A binder for this site on dihydroneopterin aldolase, from a Nitrososphaeria archaeon, must cover a surface where methionine, proline and other nonpolar side chains lie among polar and charged groups. Burying the first kind is generally favorable, while taking water from the second costs energy unless a new partner replaces it.

Target sequence: MYGCMVSRRHNPSALKYFSKLTDREHAIFEAGVSLGTIFHQLVGMPVNLGKKEELERALSNAFCTQPFRVKTEIKINVERIARGLIEPYNYGVIAPESLDVKVIVEYGDVRVKARLRWIDELGYPLMYIEDVT

The starting design is a 76-residue minibinder that presents two helices to the site: GYSYDFDPKTGELKIFDKDGNVVLTAKNVPNEEFAESFFEVYKKLKEEAKSDDEYTRWMAEQNIPILGIIAEVFSN

Backbone model:
């Protein structure tokens, strides 16, 4: 089973494959990978929207065990999910426009907050960095 | 390979492997059409987990537990 230890940096054996990056650049890369992974894992999943809060909590906890102390908050926008087939039970399938995801990554002493959400004006899900400290 | 059984009276879905073992259960599933959708997702993931393509295999292995979490939420 995977270990529970959170590493602040890549294993030295892995670092030799990287271009020379700052901790800031590593943190941003890992935040982007986290958002992309979550997106691909969730889009297409059938869900019970009547248990939205429980689902969000369970999914958020499932993604918090990743390396680099990722904190994950997953919100599912029920107004953006296909649901007409499931009234009155409020079941649906997660679509790209359904997801609002916040991820916090820590690499070395750097903390990155990243976001995935549907931007109506742009017509697509945007993955972007909100803050780097 | 995999098969499923859906009880429309209880909303219980069971997915079976080729040996007849129950590998996933969900309750309160609203109808057979949704049960079939759930089953097709499970089946696709299990087939992808056997892919010769390492990325496809890895992604499927990550998604199977997520589907299990979703099934658990249905059952609560």
């Amino acid at each position: 089973m995977y270990g529970c230890m959170v590493s602040r940096r890549h294993n030295p054996s892995a670092l030799k494959y990287f271009s020379k990056l700052t901790d800031r650049e590593h943190a941003i890369f890992e935040a982007g990978v986290s958002l992309g992974t979550i997106f691909h894992q969730l889009v297409g999943m059938p869900v019970n929207l009547g248990k939205k809060e429980e689902l969000e909590r369970a999914l958020s906890n499932a993604f918090c065990t990743q390396p680099f102390r990722v904190k994950t908050e997953i919100k599912i926008n029920v107004e953006r999910i296909a649901r007409g087939l499931i009234e009155p039970y409020n079941y649906g399938v997660i679509a790209p426009e359904s997801l609002d995801v916040k991820v916090i990554v820590e690499y070395g002493d750097v903390r990155v907050k990243a976001r995935l959400r549907w931007i109506d004006e742009l017509g697509y899900p945007l993955m972007y960095i909100e803050d780097v400290t | 390979g995999y098969s499923y059984d859906f009880d429309p009276k209880t909303g219980e879905l069971k997915i079976f492997d080729k040996d007849g073992n129950v590998v996933l259960t969900a309750k309160n599933v609203p109808n057979e059409e949704f049960a079939e959708s759930f089953f097709e997702v499970y089946k696709k993931l299990k087939e992808e987990a056997k892919s010769d393509d390492e990325y496809t295999r890895w992604m499927a292995e990550q998604n199977i537990p997520i589907l299990g979490i979703i099934a658990e939420v249905f059952s609560n």

All structures here are predicted, and the binding outcomes are computed from them rather than measured.

## Trial 1: N28R and I70E

Together, N28R and I70E are predicted to weaken binding. In the starting design, our first parent, loop residue Asn28 has no stable target contact, while Ile70 on helix 2 rests against the target's Met45 and Val47. The variant cannot be placed reliably, so its contacts are unknown. A carboxylate facing nonpolar side chains is the likelier culprit, though the pairing prevents a firm assignment.

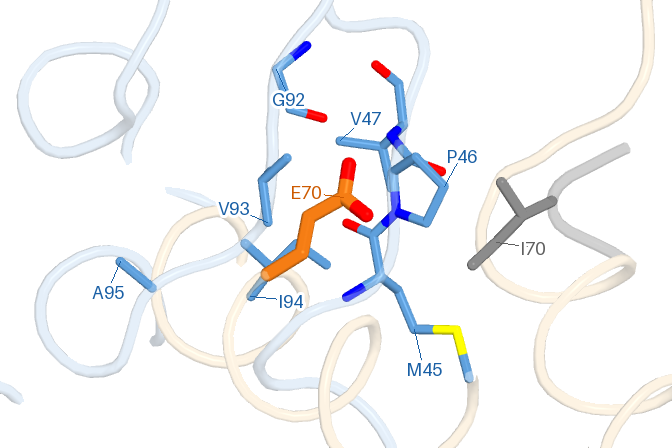
I70E, with the variant overlaid on the parent's pose, showing the old side chain in gray, the new in orange, and target residues including Met45, Pro46 and Val47 in blue. Dashes in these pictures mark polar contacts in a single prediction; only those that persist from model to model count as bonds in the text.

## Trial 2: V41M and N63I

The variant carrying V41M and N63I is predicted to bind worse. In the parent, Val41 on helix 1 touches target Pro46, and Asn63 on helix 2 hydrogen-bonds to target Gln41 and meets Met45. Again no dependable binding geometry emerges. Bulkier side chains may crowd the interface, and the parent stays.

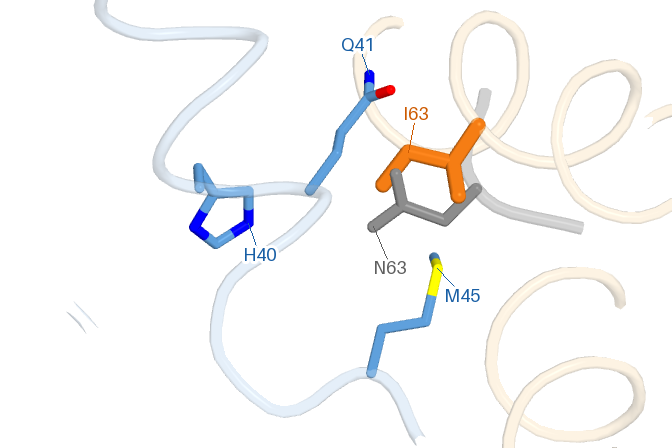
N63I beside target His40, Gln41 and Met45.

## Trial 3: G68K

With G68K, predicted affinity increases, and this becomes the parent. Neither glycine nor lysine at this helix 2 position holds a target contact, so the interface offers no explanation. Replacing a flexible glycine may stabilize the helix.

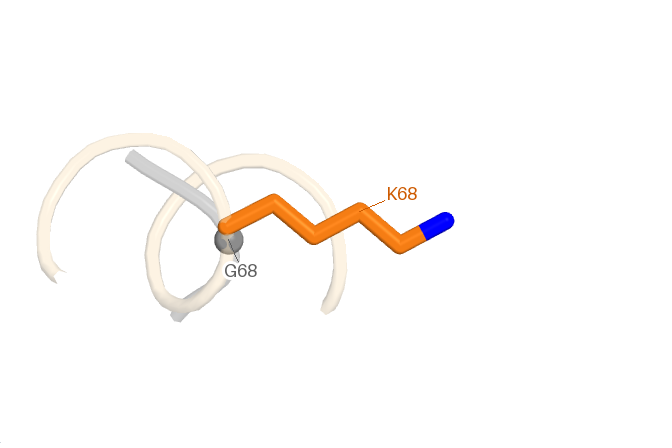
G68K, with no target residue near enough to draw.

## Trial 4: S37K and W58E

The predicted effect of S37K with W58E is positive, and both are kept. On helix 1, Ser37 only grazes target Pro46, whereas lysine lays its longer chain against Pro46 and Val93. Position 58 on helix 2 has no persistent contact before or after. Elsewhere, binder Phe74 gains target Tyr91, while binder Phe34, Val41 and Gln62 lose contacts with target Val47, Pro46 and Gln41, respectively. The lysine's reach may help, but neither mutation is tested alone.

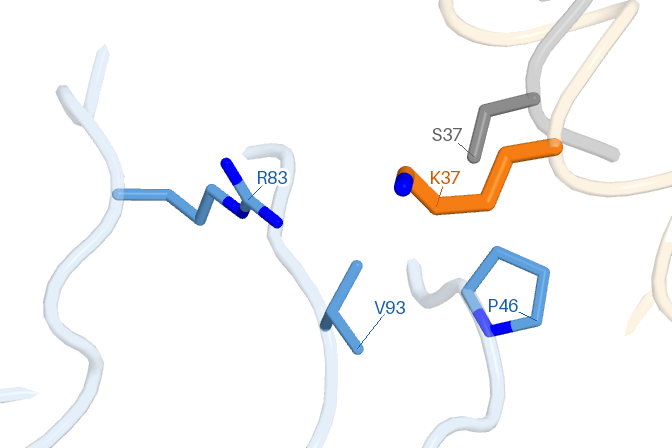
S37K with target Pro46, Arg83 and Val93.

## Trial 5: E47K and P65Q

Adding E47K and P65Q gives a design predicted to bind more tightly, which becomes the parent. Neither position, on helices 1 and 2 respectively, engages the target in either design. Binder Ile66 does pick up target Met5, while binder Lys37 leaves target Pro46. Removing proline restores a backbone NH and might let helix 2 settle better, although E47K could also contribute.

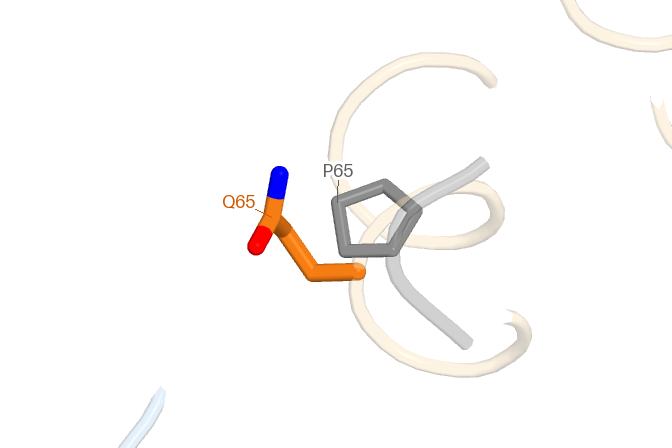
P65Q, with no target residue within drawing range.

## Trial 6: F38L

F38L is predicted to weaken binding and is dropped. Both side chains reach from helix 1 to target Pro46, and the variant even adds contacts elsewhere, with target Val47, Pro46 and Tyr2. Those changes do not explain the loss. Possibly a flat aromatic face fits the proline ring better than branched leucine does.

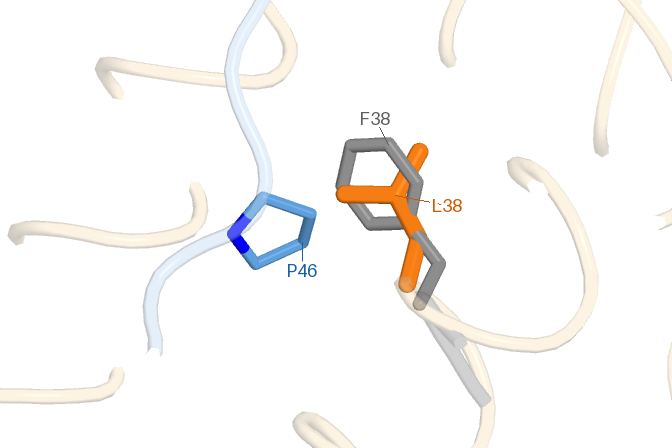
F38L against target Pro46.

## Trial 7: N63G

The N63G variant is predicted to bind better and takes over as parent. Glycine gives up the asparagine's hydrogen bond to target Gln41 and only brushes Gln41 and Met45. Meanwhile, binder Met59 gains a backbone hydrogen bond to that glutamine. Removing the side chain may give target Gln41 room to find a better partner.

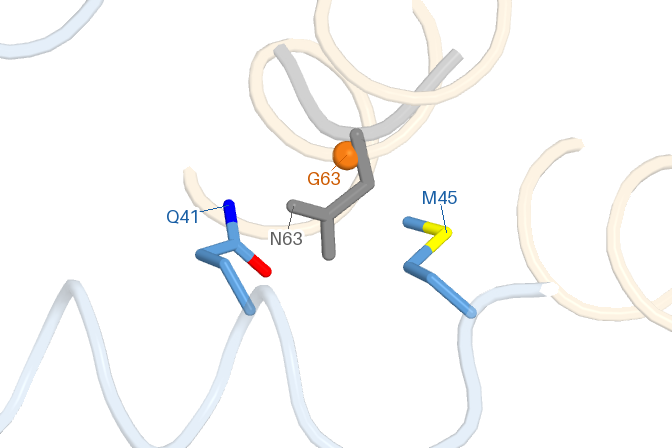
N63G next to target Gln41 and Met45.

## Trial 8: F38L

When F38L is made in the new parent, predicted affinity decreases, so Phe38 stays. Leucine still meets target Pro46, but binder Leu67 loses its hold on target Met45 and Pro46. The same outcome in two backgrounds suggests that the phenyl ring itself matters.

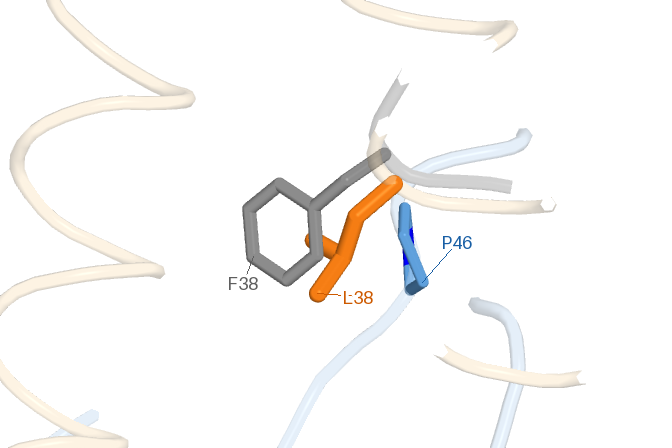
F38L and the target's Pro46.

## Trial 9: I66A

I66A has a negative predicted effect and is not kept. Ile66 on helix 2 nestles among target Met5, Gln41, Met45 and Phe63, while alanine scarcely reaches the methionines. New contacts from binder Glu58 to target Ser7 and binder Gly63 to target Gln41 apparently cannot repay the lost nonpolar burial.

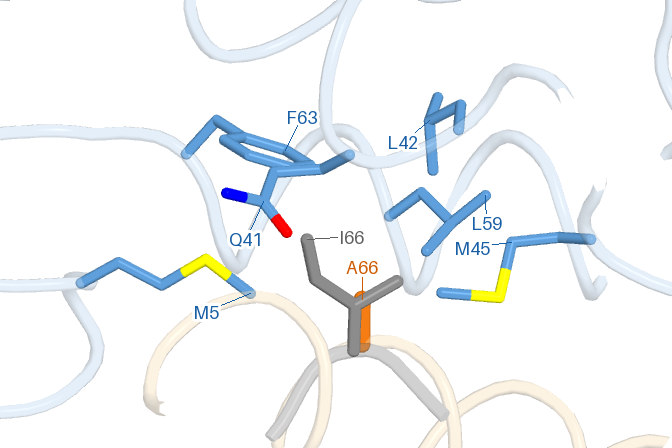
I66A among target Met5, Gln41, Met45 and Phe63.

## Trial 10: F38H and E72K

With F38H and E72K, the design is predicted to bind far more weakly, and the parent stands. His38 retains target Pro46 and adds packing and a hydrogen bond with Tyr91. On helix 2, Lys72 leans on target Tyr2, which glutamate only skims. However, binder Val73 and Asn76 lose packing against target Lys51 and Glu54, respectively. Given the leucine results, replacing Phe38 with a smaller, polar ring is a plausible cause, but the charge reversal may share the blame.

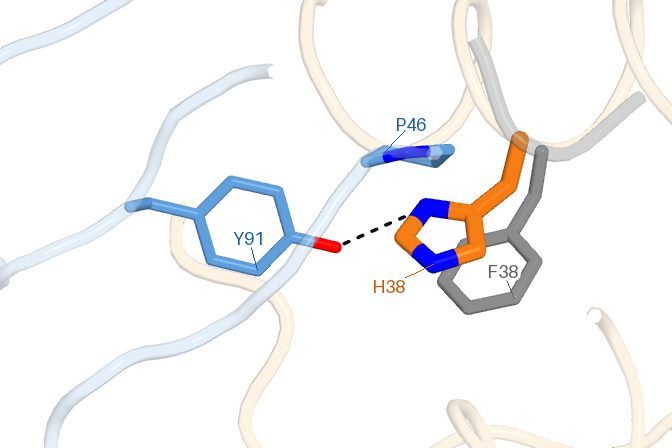
F38H with target Pro46 and Tyr91.

## Trial 11: F34M and F74N

Predicted affinity decreases with F34M and F74N, and neither is retained. On helix 1, Met34 keeps target Pro46, Ile86 and Tyr91 but loses Gly92. On helix 2, Phe74 spans target Pro46, Val47, Asn48 and Tyr91; asparagine abandons the first two and hydrogen-bonds to the Asn48 backbone and Tyr91. The new polar bonds seem a poor exchange for two aromatic rings, though the cost of each is unresolved.

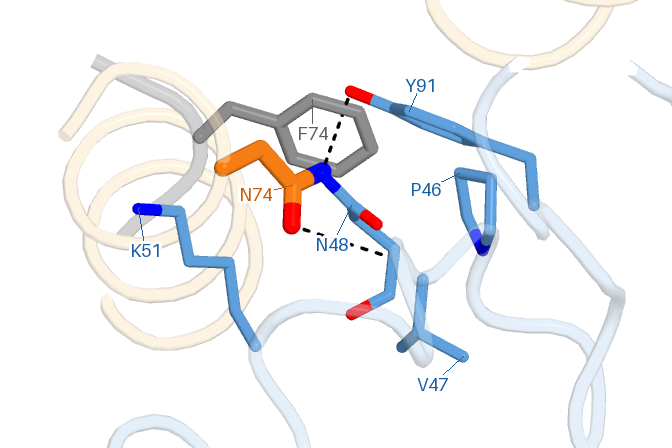
F74N near target Pro46, Val47, Asn48 and Tyr91.

## Trial 12: I66Q and N76K

Combining I66Q and N76K is predicted to weaken binding greatly, leaving the parent in place. Gln66 hydrogen-bonds to target Gln41 and still touches Phe63, but loses Met5 and Met45. At the binder's C terminus, Lys76 replaces a hydrogen bond to target Glu54 with a salt bridge. That exchange looks reasonable, so suspicion falls on the polar amide at the largely nonpolar site around position 66.

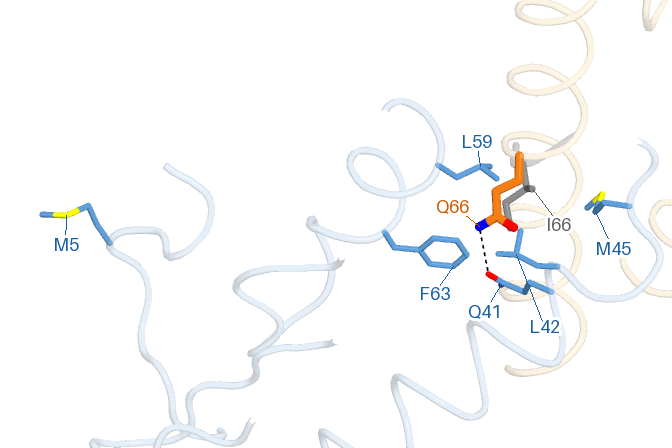
I66Q surrounded by target Met5, Gln41, Met45 and Phe63.

## Trial 13: E58P and E72D

E58P and E72D leave predicted affinity about the same and are not adopted. In this parent, Glu58 lies against target Arg8 and hydrogen-bonds to its backbone, while Glu72 brushes target Met1 and Tyr2. Neither replacement maintains a target contact, suggesting that these peripheral interactions contribute little.

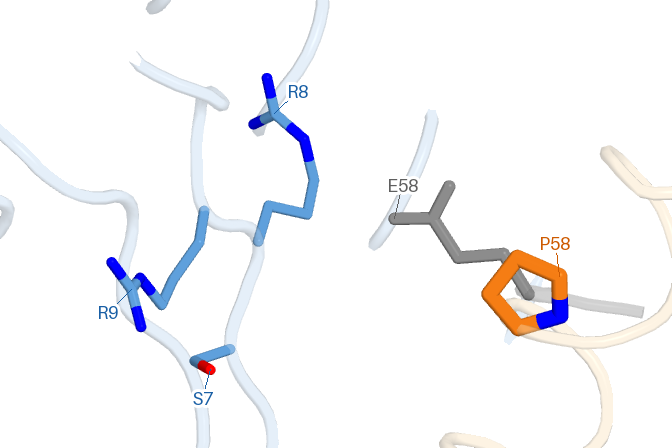
E58P beside target Ser7, Arg8 and Arg9.

## Trial 14: G63T

The predicted effect of G63T is neutral, so glycine stays. Threonine touches and hydrogen-bonds to target Gln41, but that glutamine loses its bond to binder Met59 and its packing with binder Ile66. Binder Asn76 also loses its hydrogen bond to target Glu54. The gains and losses may simply cancel.

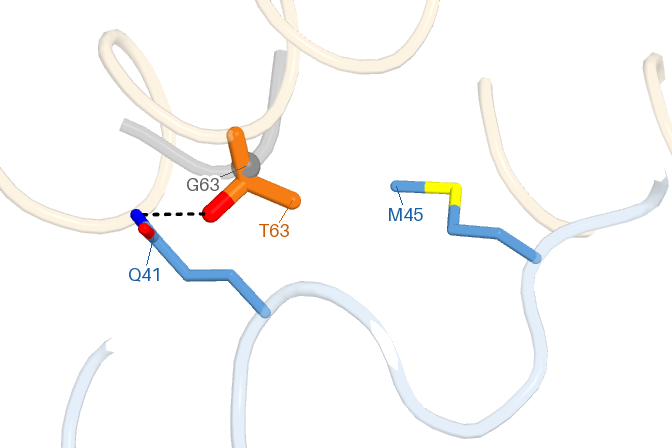
G63T with target Gln41 and Met45.

## Trial 15: E58Q

The E58Q variant is predicted to bind about as well as the parent, which is retained. Glutamine lets go of target Arg8 and only grazes Arg9. As in trial 13, neither the charge nor the hydrogen bond at this position appears important.

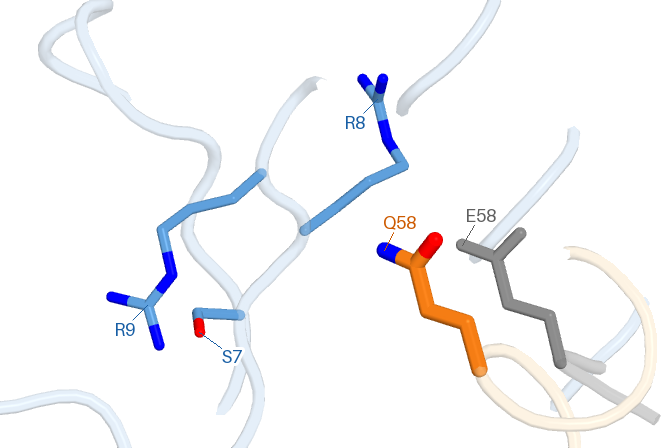
E58Q alongside target Ser7, Arg8 and Arg9.

## Trial 16: I70M

With I70M, predicted affinity decreases sharply, and isoleucine is kept. Methionine preserves the contacts with target Met45 and Val47 and extends to Leu55 and Leu59, so lost contacts are not the explanation. Compact, branched isoleucine may already fit this spot, whereas a longer, flexible chain could crowd it or cost more to immobilize.

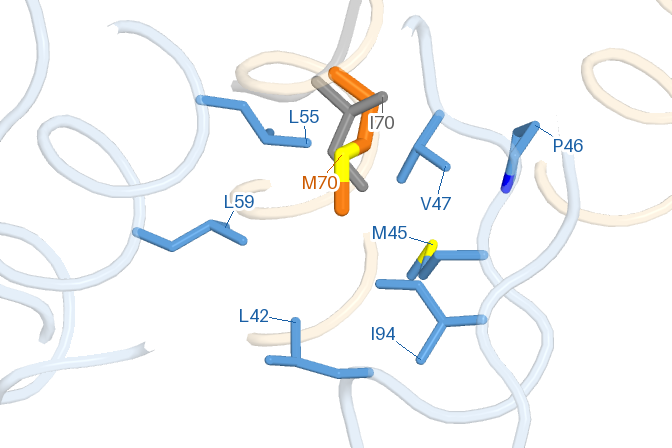
I70M among target Met45, Val47, Leu55 and Leu59.

## Trial 17: Y2A

Y2A is predicted to strengthen binding and is carried forward. This binder loop position has no lasting target contact as either tyrosine or alanine. Any benefit is presumably indirect, and the contacts do not reveal its source.

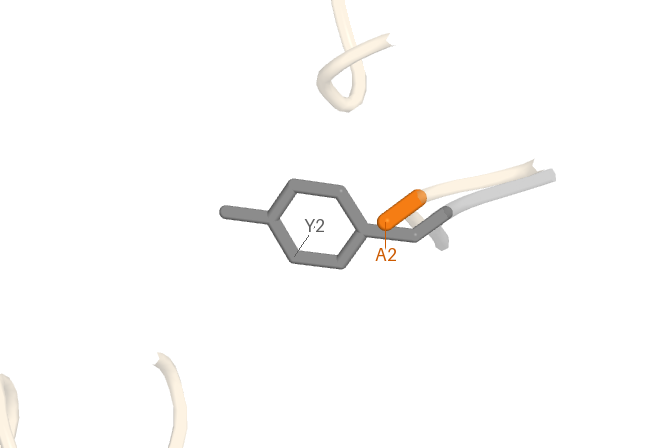
Y2A, with no target residue close enough to show.

## The final design

The best design carries Y2A, S37K, E47K, W58E, N63G, P65Q and G68K. It is predicted to bind far better than the start, and its interface is modelled with confidence.

Final sequence: GASYDFDPKTGELKIFDKDGNVVLTAKNVPNEEFAEKFFEVYKKLKKEAKSDDEYTREMAEQGIQILKIIAEVFSN

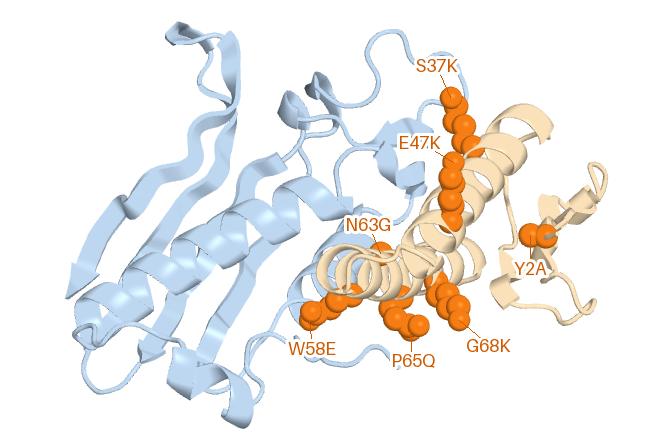
The final complex, with the target in pale blue, the binder in pale orange and the side chains that differ from the start as orange spheres.

## What this target wants

The predictions favor closely fitted nonpolar side chains over the target's Met45, Pro46 and Val47. The clearest evidence is for binder Phe38 against target Pro46, and for binder Ile66 and Ile70 around target Met45. Aromatic rings at binder positions 34 and 74, reaching target Pro46 and Tyr91, also appear preferred, though they are tested only together.

At binder position 63, glycine or threonine suits the approach to target Gln41, while position 58 is tolerant. Away from the contacts, replacing Gly68 and Pro65 with helix-friendly residues accompanies better predicted binding.

The predictions disfavor shrinking the central nonpolar side chains, making them polar, or swapping Ile70 for methionine, even when the replacement offers an extra contact or hydrogen bond.